# Edits at the Interface of a Minibinder for a Bacterial RES Domain-Containing Protein

Target, a bacterial RES domain-containing protein (possibly one domain of a longer chain): MILWRISNHADLSGTGGLLHRGRWHSRGRPVVYLAQSAAGALLEVLVHIEASHPSELPREYQLMEVEVPDDASAHEATLPPSSAWQNDIALTRRIGDQWLASAASLLLRVPSAVVGRTFNALLNPAHPEARACRIVSVARYPFDDRLIG

Starting design, a 92-residue minibinder: SEEEERRRQREALLRLIYEAARQLLEAAGVDSDELDELDRAASEDEDGLERAFQYAIDLLEGILKRAREAGDAEDDEDIQLVEQFLRLARRN

Predicted starting complex, target first:
């Protein structure tokens, strides 16, 4: 299957997770956030920039297609019914941290807080199956207006 | 040639931004029949893609305007995402 990521680093090491926390993980573990589509990956980046530094869209970004084996181990995040999980970062981080620590599967499927009715996947670089994943394409897009007009 | 490569890159970026606009419109509750019509136009050729993109942008601007007139909070995360997306789209 093909999953998508936008990053300035064209690798699946997930080392940003060692230094920065996210919605689904605490600082200190490698993790890769993947989207169902290229457009989904773009929208997730826009949310991240808005939360950190709204005016600092990078001049260039790398859109990566990530091939994951169709038989890769995957769990689904279990969320309480009718929970306001989008606003409960402690809950979502606890779920992701437990999954990372257990190395129970290569992937954790999580709902998108950004685009309703869609899913994202976390990839655990420490999982043995991670070596079967590869970046199959990298496209560089300038955020400079000269290509659009 | 360099001009052909620049044109291909522009089209690929426009398709990416169009698809992001489409996802935002779907999340805002735009009817699937209308979204399918935009997708058909976007599939025709580069002119069709540009028309579909501009129409999607106009729809998003209208949704944002109506949400503001209804008194929706300025710090609403969905509204902020649409605003940030429109800044990206207008820059490009």
């Amino acid at each position: 299957m093909i999953l998508w990521r936008i990053s300035n680093h064209a690798d699946l090491s997930g080392t940003g997770g060692l230094l920065h926390r996210g919605r689904w993980h605490s600082r200190g573990r490698p993790v890769v956030y993947l989207a169902q589509s290229a457009a989904g990956a773009l929208l997730e980046v826009l949310v991240h920039i808005e939360a950190s530094h709204p005016s600092e869209l990078p001049r260039e970004y790398q859109l990566m297609e990530v091939e994951v084996p169709d038989d890769a181990s995957a769990h689904e995040a279990t969320l309480p019914p009718s929970s306001a999980w989008q606003n409960d970062i402690a809950l979502t981080r606890r779920i992701g941290d437990q999954w990372l620590a257990s190395a129970a599967s290569l992937l954790l499927r999580v709902p998108s807080a950004v685009v309703g009715r869609t899913f994202n996947a976390l990839l655990n670089p420490a999982h043995p199956e991670a070596r079967a994943c590869r970046i199959v394409s990298v496209a560089r897009y300038p955020f400079d207006d000269r290509l659009i007009g | 040639s360099e001009e052909e490569e620049r044109r291909r890159q522009r089209e690929a970026l426009l398709r990416l931004i169009y698809e992001a606009a489409r996802q935002l419109l779907e999340a805002a509750g735009v009817d699937s029949d209308e979204l399918d019509e935009l997708d058909r136009a976007a599939s025709e050729d580069e002119d069709g893609l540009e028309r579909a993109f501009q129409y999607a942008i106009d729809l998003l601007e209208g949704i944002l305007k109506r949400a503001r007139e209804a008194g929706d909070a300025e710090d609403d995360e969905d509204i902020q995402l649409v605003e940030q997306f429109l800044r990206l789209a207008r820059r490009n």

## The target site and the starting interface

The structures and binding outcomes described here all came from a structure prediction model; none was measured in a laboratory.

The site is largely greasy. Its core is a helical stretch of the target from Ala38 to Glu50, including Leu42, Leu43, Leu46 and Val47. Beside it lie target Tyr61 and Tyr141 on strands, a loop around Val114 and Val115, and another loop from Phe143 to Ile148 that carries both acidic and basic residues.

The starting design met this surface mainly with helices 1 and 4. On helix 1, binder Leu13 and Leu16 lay against target Tyr141, Leu24 lay against target Leu43, and Gln23 hydrogen-bonded to target Ser37. On helix 4, binder Leu81, Gln84, Phe85 and Leu88 covered target Val47, Leu46 and Leu42. This design was the first incumbent.

## Helices 1 and 4 along the target's helix and acidic loop

The first candidate carried R10L/L24W/Q84Y. In the incumbent, binder Arg10 made only slight contact with target Leu147, Leu24 rested on target Leu43, and Gln84 rested on target Leu46. The candidate was predicted to destabilize the complex by a large margin, and the incumbent stayed. The model could not place this variant reliably, so its contacts cannot explain the result. Added aromatic bulk at 24 and 84 may have been hard to accommodate, but the edits were not separated.

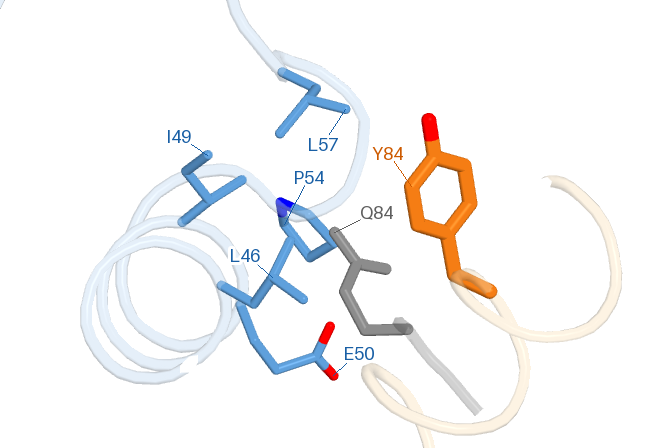
Close-up of Q84Y laid onto the earlier design's pose, with the old side chain in gray, the new one in orange and target residues Leu46, Ile49, Glu50, Pro54 and Leu57 in blue. Here and below, any dashes link polar atoms that lie close in one sampled model; the text follows the consensus of the predictions, so the two can differ.

The next candidate combined R10F/R91K. Binder Arg10 again started with a slight contact to target Leu147, while Arg91 lightly met target Leu57, Phe143, Asp144 and Asp145. Predicted binding was about unchanged, and neither edit was kept. Phe10 found no lasting partner on the target, and Lys91 stayed lightly in touch with target Phe143, Asp144 and Arg146. Lysine keeps arginine's positive charge near the acidic loop, which may be why so little changed.

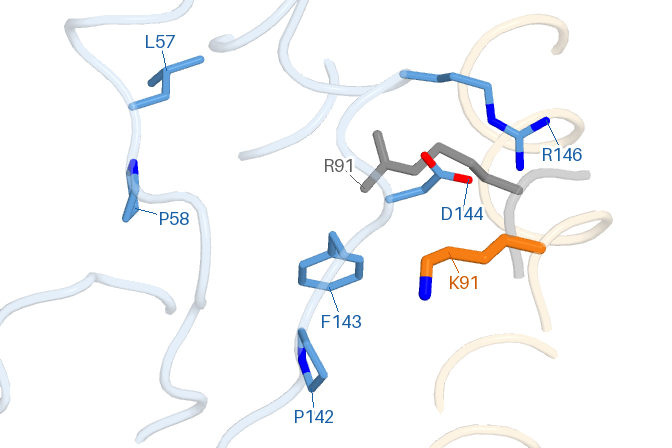
Close-up of R91K with target residues Leu57, Pro58, Pro142, Phe143, Asp144 and Arg146.

## Helix 1, helix 3 and the target's Leu147

I17W/Q80R came next. Binder Ile17 had no lasting contact with the target, and Gln80 only grazed target Glu50. The candidate was predicted to strengthen binding by a large margin; it became the incumbent, and both edits were carried forward. Trp17 now covered target Leu42, Leu46 and Leu147 and hydrogen-bonded to target Tyr61, while binder Phe53 reached target Leu147. Arg80 had no lasting contact. The contacts point to Trp17, whose large aromatic side chain also has a polar group, although the two edits arrived together.

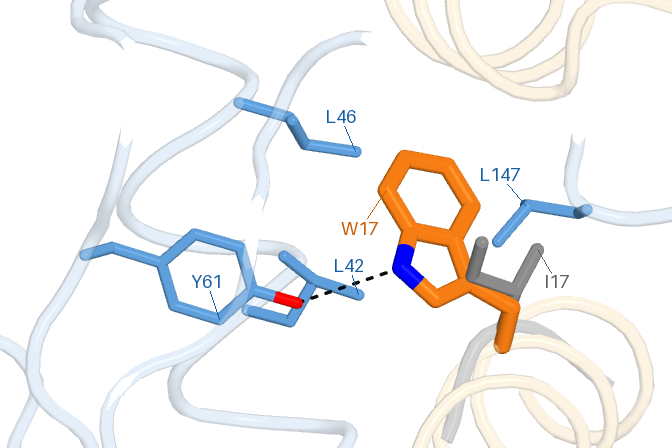
Close-up of I17W with target residues Leu42, Leu46, Tyr61 and Leu147.

A27R/F53H/R90Y was tried on this new incumbent. Binder Ala27 lightly touched target Val115, Phe53 lay against target Leu147 and Ile148, and Arg90 made faint contact with target Asp145 and Ile148. The complex was predicted to be strongly destabilized, so the edits were dropped. Arg27 made only light contacts along target residues 113 to 116, His53 lost its place on the target, and Tyr90 merely grazed target Arg146. Trp17 also lost both target Leu147 and its hydrogen bond to target Tyr61. Replacing Phe53 with a more polar residue probably suited that greasy patch poorly, but its share of the loss is unknown.

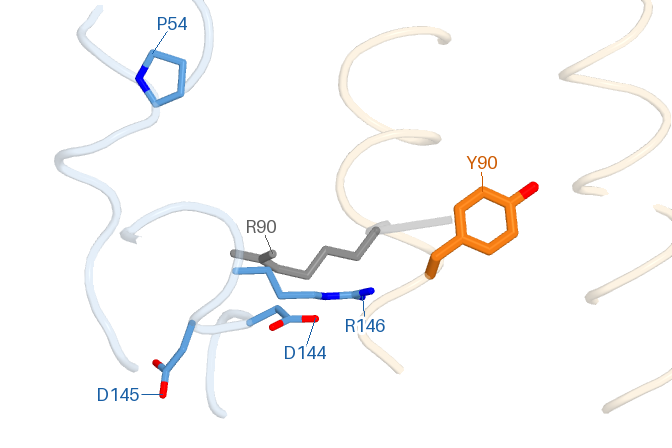
Close-up of R90Y with target residues Pro54, Asp144, Asp145 and Arg146.

## Helix 4 beside the target's Val47 and Ile49

L81Y was tested alone. Binder Leu81 sat against target Val47. The modelled interaction got much weaker, and Leu81 was retained. Yet Tyr81 kept target Val47, added target Ala113 and Val114, and used its side chain to hydrogen-bond to the backbone of target Ala113. Nearby, binder Gln84 gained target Val47 and Phe85 gained target Leu43. The contacts therefore do not explain the loss; more of them did not mean a better prediction.

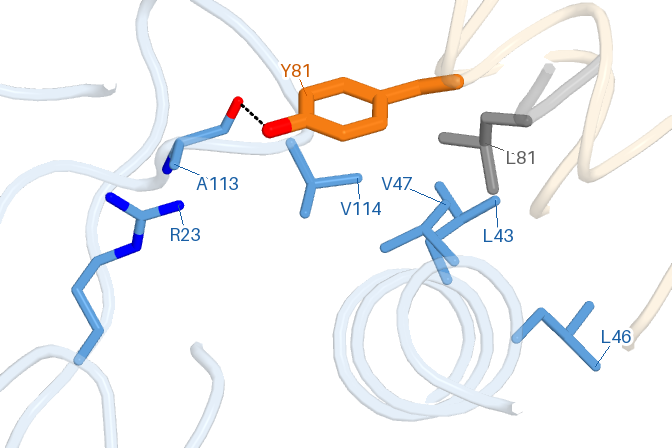
Close-up of L81Y with target residues Arg23, Leu43, Leu46, Val47, Ala113 and Val114.

Another single edit was Q84N. Binder Gln84 lay on target Leu46, and its side chain hydrogen-bonded to the backbone of target Ile49. The prediction hardly moved, and the incumbent stood. Asn84 hydrogen-bonded through its side chain to the backbone of target Leu46 and Ile49, while binder Leu88 lost target Leu46 and Leu16 gained target Ala39. Asparagine has the same amide group as glutamine on a shorter chain, which probably preserved the polar contact.

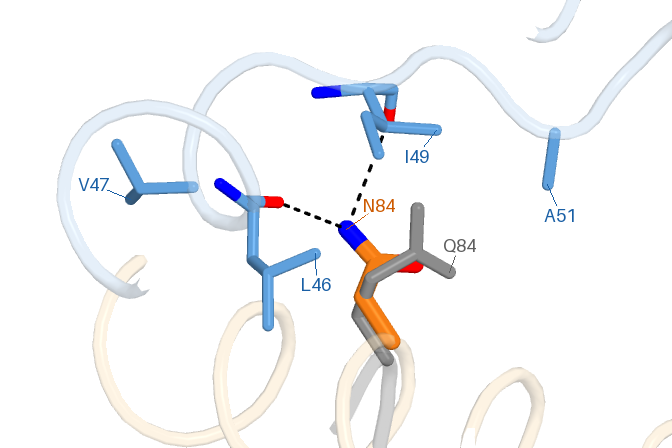
Close-up of Q84N with target residues Leu46, Val47, Ile49 and Ala51.

## Helix 1 beside the target's Ala39, Leu43 and Val115

E19A changed a binder residue that met only target Ala39, and only lightly. Predicted binding stayed about the same, and Glu19 was retained. Ala19 made the same slight contact. Target Ala39 has no charge for a glutamate to pair with, so little was probably lost or gained.

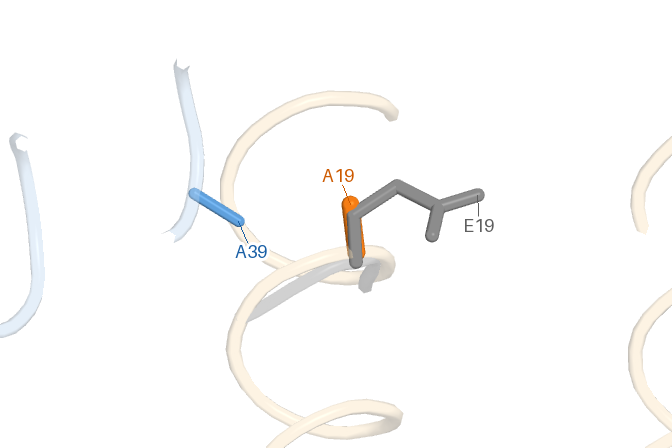
Close-up of E19A with target residue Ala39.

In Q23S/A27K/R91N, three positions changed together. Binder Gln23 hydrogen-bonded to target Ser37, Ala27 lightly met target Val115, and Arg91 had no lasting contact in this incumbent. The candidate was predicted to destabilize the complex severely and was set aside. Ser23 had only slight contact with target Leu43 and Val115, and Asn91 with target Asp144 and Asp145. Lys27, by contrast, used its side chain to hydrogen-bond to the backbone of target Ala113 and Val114 and lay against target Gly116. These new bonds did not offset whatever was lost, and the contacts do not show which edit was responsible.

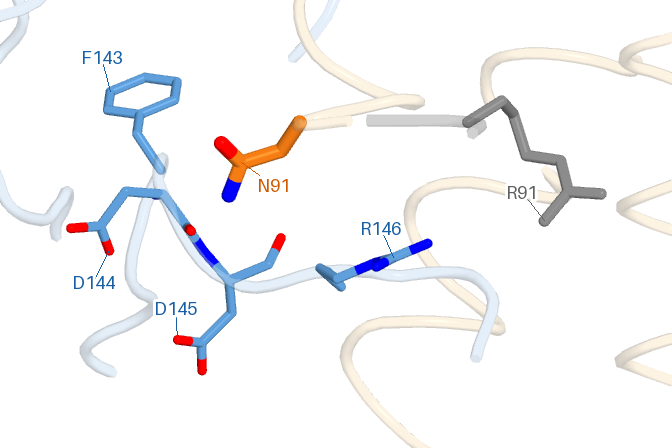
Close-up of R91N, with the old binder laid onto the new pose, showing target residues Phe143, Asp144, Asp145 and Arg146.

L24F/A89L/R90K altered both main helices. Binder Leu24 rested on target Leu43, Ala89 faintly touched target Leu147, and Arg90 did the same with target Asp145 and Ile148. Binding was predicted to weaken greatly, and none of the edits was kept. Phe24 covered target Ala39 and Leu43, but Leu89 and Lys90 had no lasting contact. The binder also shifted on the target: Leu13 lost target Tyr141, Trp17 lost its hydrogen bond to target Tyr61, and Phe53 lost target Leu147. Larger side chains at 24 and 89 may have disturbed the fit, though the edits cannot be separated.

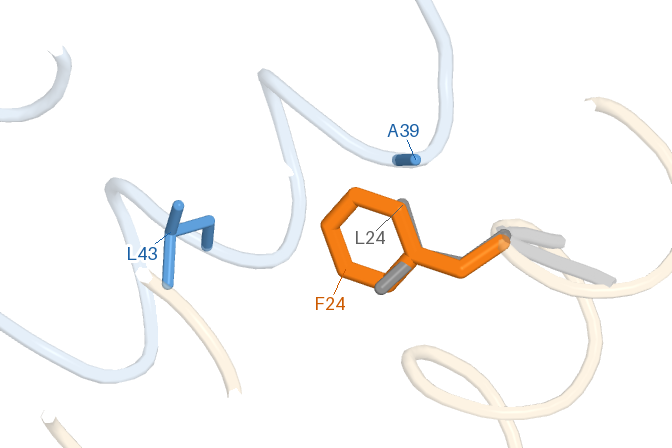
Close-up of L24F, with the old binder laid onto the new pose, showing target residues Ala39 and Leu43.

## From the target's Val114 to its Tyr61

The following candidate was D78M/L81E. Binder Asp78 made slight contact with target Val114, and Leu81 lay against target Val47. The modelled interaction got far weaker, leaving the incumbent in place. Met78 had no lasting contact, Glu81 lay against target Val47 and Val114, and binder Phe85 gained target Leu43. A negative charge facing two valines is a plausible cost, but D78M was present too.

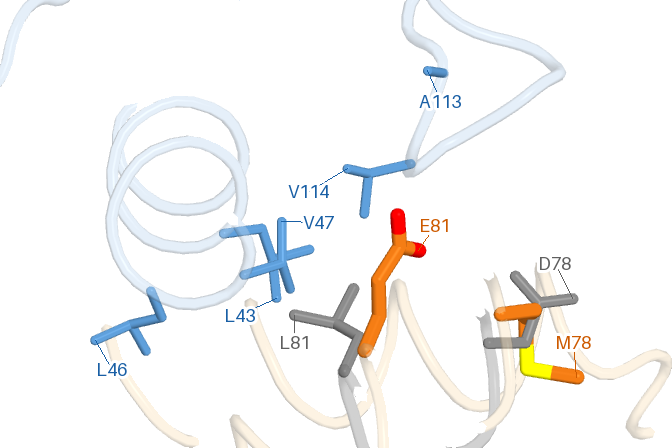
Close-up of L81E and D78M with target residues Leu43, Leu46, Val47, Ala113 and Val114.

Q9R/W17F/I79V revisited position 17. The side chain of binder Gln9 hydrogen-bonded to the backbone of target Arg140 and lay on target Tyr141. Trp17 covered target Leu42, Leu46 and Leu147 and hydrogen-bonded to target Tyr61, while Ile79 made no lasting contact. The candidate was predicted to weaken binding plainly, so Trp17 and its neighbors stayed. Arg9 and Val79 had no lasting partners, and Phe17 met only target Leu42 and Phe143. Phenylalanine has no polar group with which to replace the bond to target Tyr61, which may account for part of the loss; the change at Gln9 may matter as well.

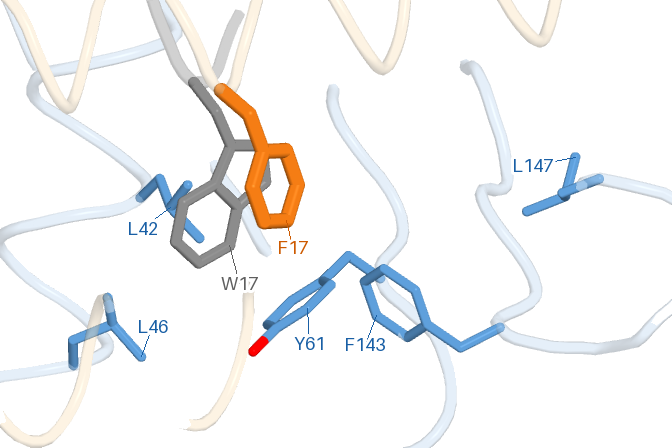
Close-up of W17F with target residues Leu42, Leu46, Tyr61, Phe143 and Leu147.

## The binder's edges and the target's 141–147 segment

R91M stood alone. Binder Arg91 had no lasting contact in the incumbent. Predicted binding was essentially level, and the edit was not adopted. Met91 nevertheless lay against target Ser52, His53, Pro54 and Leu57. Why these added contacts brought no predicted gain is not evident from the structure.

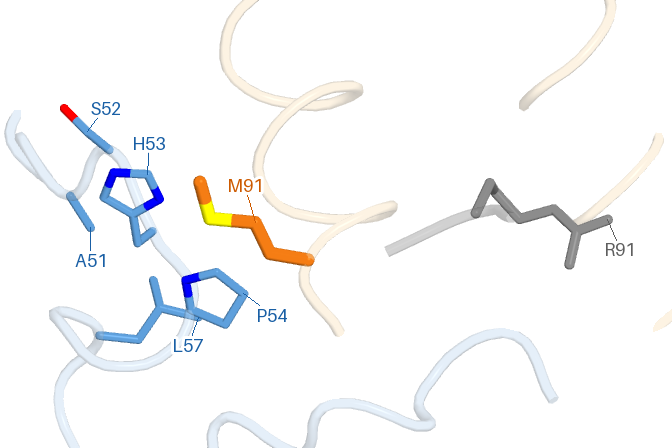
Close-up of R91M, with the old binder laid onto the new pose, showing target residues Ala51, Ser52, His53, Pro54 and Leu57.

L13H was also a lone edit. Binder Leu13 lay against target Tyr141 and Leu147. The candidate was predicted to stabilize the complex plainly, and it became the incumbent, carrying His13 forward with Trp17 and Arg80. His13 hydrogen-bonded to target Tyr61 while covering target Tyr141, Pro142 and Leu147, and binder Asn92 gained target Asp145 and Arg146. Histidine is both aromatic and polar, a likely advantage where tyrosines adjoin greasy residues.

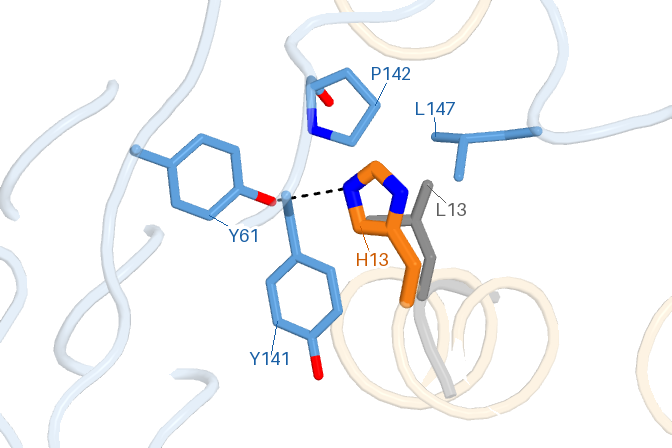
Close-up of L13H with target residues Tyr61, Tyr141, Pro142 and Leu147.

E50R changed the binder's own Glu50, on helix 3, which had no lasting contact with the target. The prediction was about level, and Glu50 was retained. Arg50 only grazed target Arg146 and Leu147. Neither offers an opposite charge, so little gain would be expected.

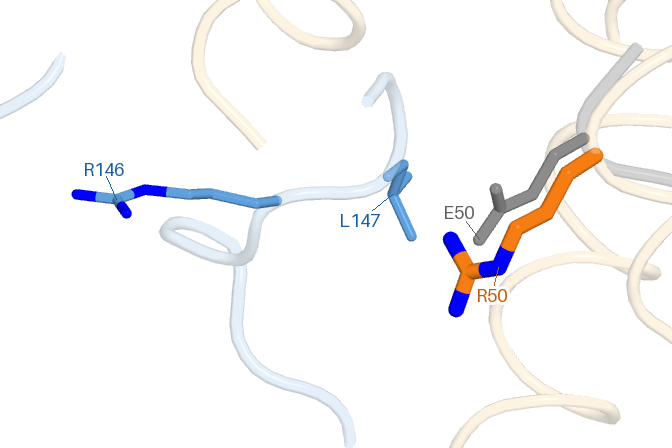
Close-up of E50R with target residues Arg146 and Leu147.

R10A/Q84E/N92Y followed. Binder Arg10 slightly touched target Arg146 and Leu147, Gln84 slightly touched target Leu46 and Ile49, and Asn92 lay against target Asp145, Arg146 and Leu147. Binding was predicted to weaken plainly, and the edits were discarded. Ala10 lost its contact, Glu84 remained only lightly placed by target Leu46, Ile49 and Ala51, and Tyr92 spread over target Phe143, Asp144, Asp145 and Leu147. Binder Gln9 and Ala12 also gained target Tyr141. A charge at 84 beside greasy residues may have cost something, but no edit was isolated.

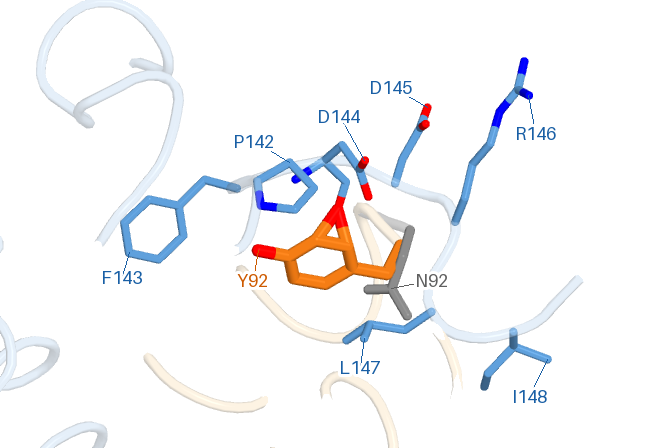
Close-up of N92Y with target residues Pro142, Phe143, Asp144, Asp145, Arg146, Leu147 and Ile148.

## The greasy faces of helices 1 and 4

L16I/A20F/L88Y changed three residues already in contact. Binder Leu16 covered target Ala38, Leu42, Tyr61 and Tyr141; Ala20 lay on target Leu43; and Leu88 lay on target Leu57. The candidate was predicted to destabilize the complex by a wide margin and was rejected. With no reliable placement of the variant, there were no new contacts to interpret. Phenylalanine is much larger than alanine and may not have fitted at 20, but the other two edits could also have contributed.

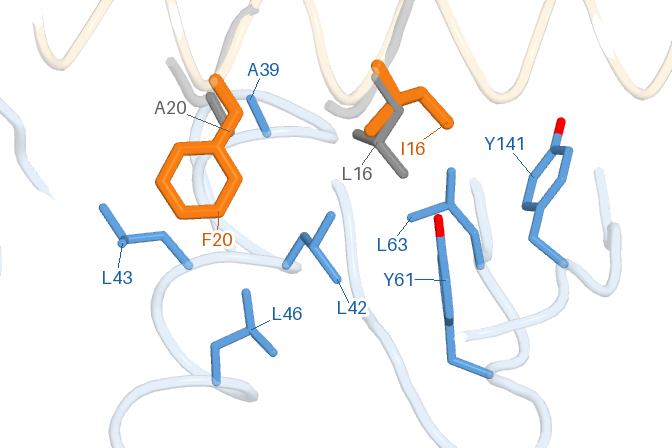
Close-up of L16I and A20F with target residues Ala39, Leu42, Leu43, Leu46, Tyr61, Leu63 and Tyr141.

E77A/Q84I/L88F changed helix 4 alone. Binder Glu77 had no lasting contact, Gln84 was lightly placed by target Leu46 and Ile49, and Leu88 rested on target Leu57. The candidate was predicted to strengthen binding plainly; it replaced the incumbent, with all three edits carried forward. Ile84 covered target Leu46, Val47 and Glu50, and Phe88 covered target Leu46, Ile49 and Leu57, while Ala77 remained without lasting contact. Binder Leu81 moved from target Val47 to Val115, and Gln23 lost its hydrogen bond to target Ser37. Greater greasy coverage by Ile84 and Phe88 is the likeliest reason, though their shares are unknown.

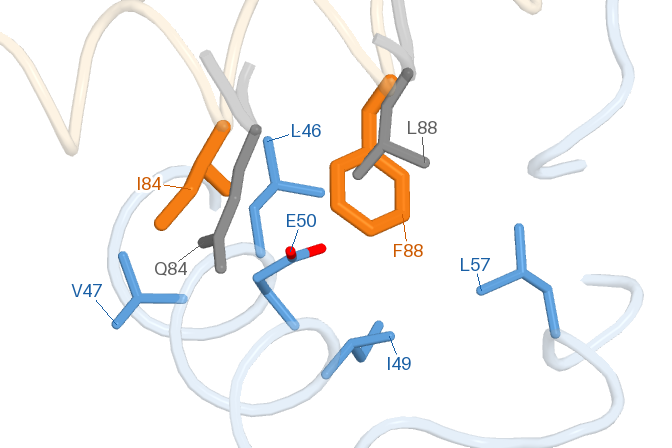
Close-up of L88F and Q84I with target residues Leu46, Val47, Ile49, Glu50 and Leu57.

## The final design

The last incumbent was the best design overall. It carried L13H/I17W/E77A/Q80R/Q84I/L88F and was predicted to bind far more strongly than the starting design. In its confidently modelled interface, binder Arg80 and Arg87 both formed salt bridges with target Glu50.

Final design: SEEEERRRQREAHLRLWYEAARQLLEAAGVDSDELDELDRAASEDEDGLERAFQYAIDLLEGILKRAREAGDAEDDADIRLVEIFLRFARRN

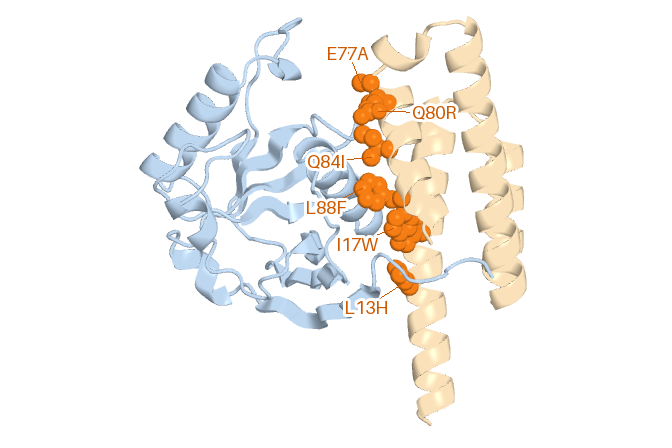
The whole final complex, with the target in pale blue, the binder in pale orange and the side chains that differ from the start shown as orange spheres.

## What this target favors in a binder

The predictions favored a broad greasy interface with a few well-placed polar groups. On helix 1, position 17 appeared to want a large aromatic residue that can also hydrogen-bond to target Tyr61: tryptophan arrived with a large predicted gain, and phenylalanine with a loss, each alongside other edits. Position 13 gave clearer evidence, because histidine improved the prediction on its own. Leu16, Ala20 and Leu24 are best left alone, since every candidate that changed them fared far worse, always in combination.

On helix 4, leucine was favored at position 81; tyrosine was strongly unfavorable alone, as was glutamate beside another edit. Position 84 tolerated asparagine, but isoleucine appeared in the better combination, as did phenylalanine at 88. Tyrosine at either position accompanied large predicted losses. Arginine at 80 can pair with target Glu50, though its separate value was not tested.

Phe53 on helix 3 appears worth keeping against target Leu147 and Ile148. Positions 19 and 50 were permissive in single edits, and position 91 tolerated methionine alone. The main things to avoid are charge against the target's valines and leucines, unneeded bulk where helix 1 meets target Leu43, and the assumption that more contacts always mean stronger predicted binding.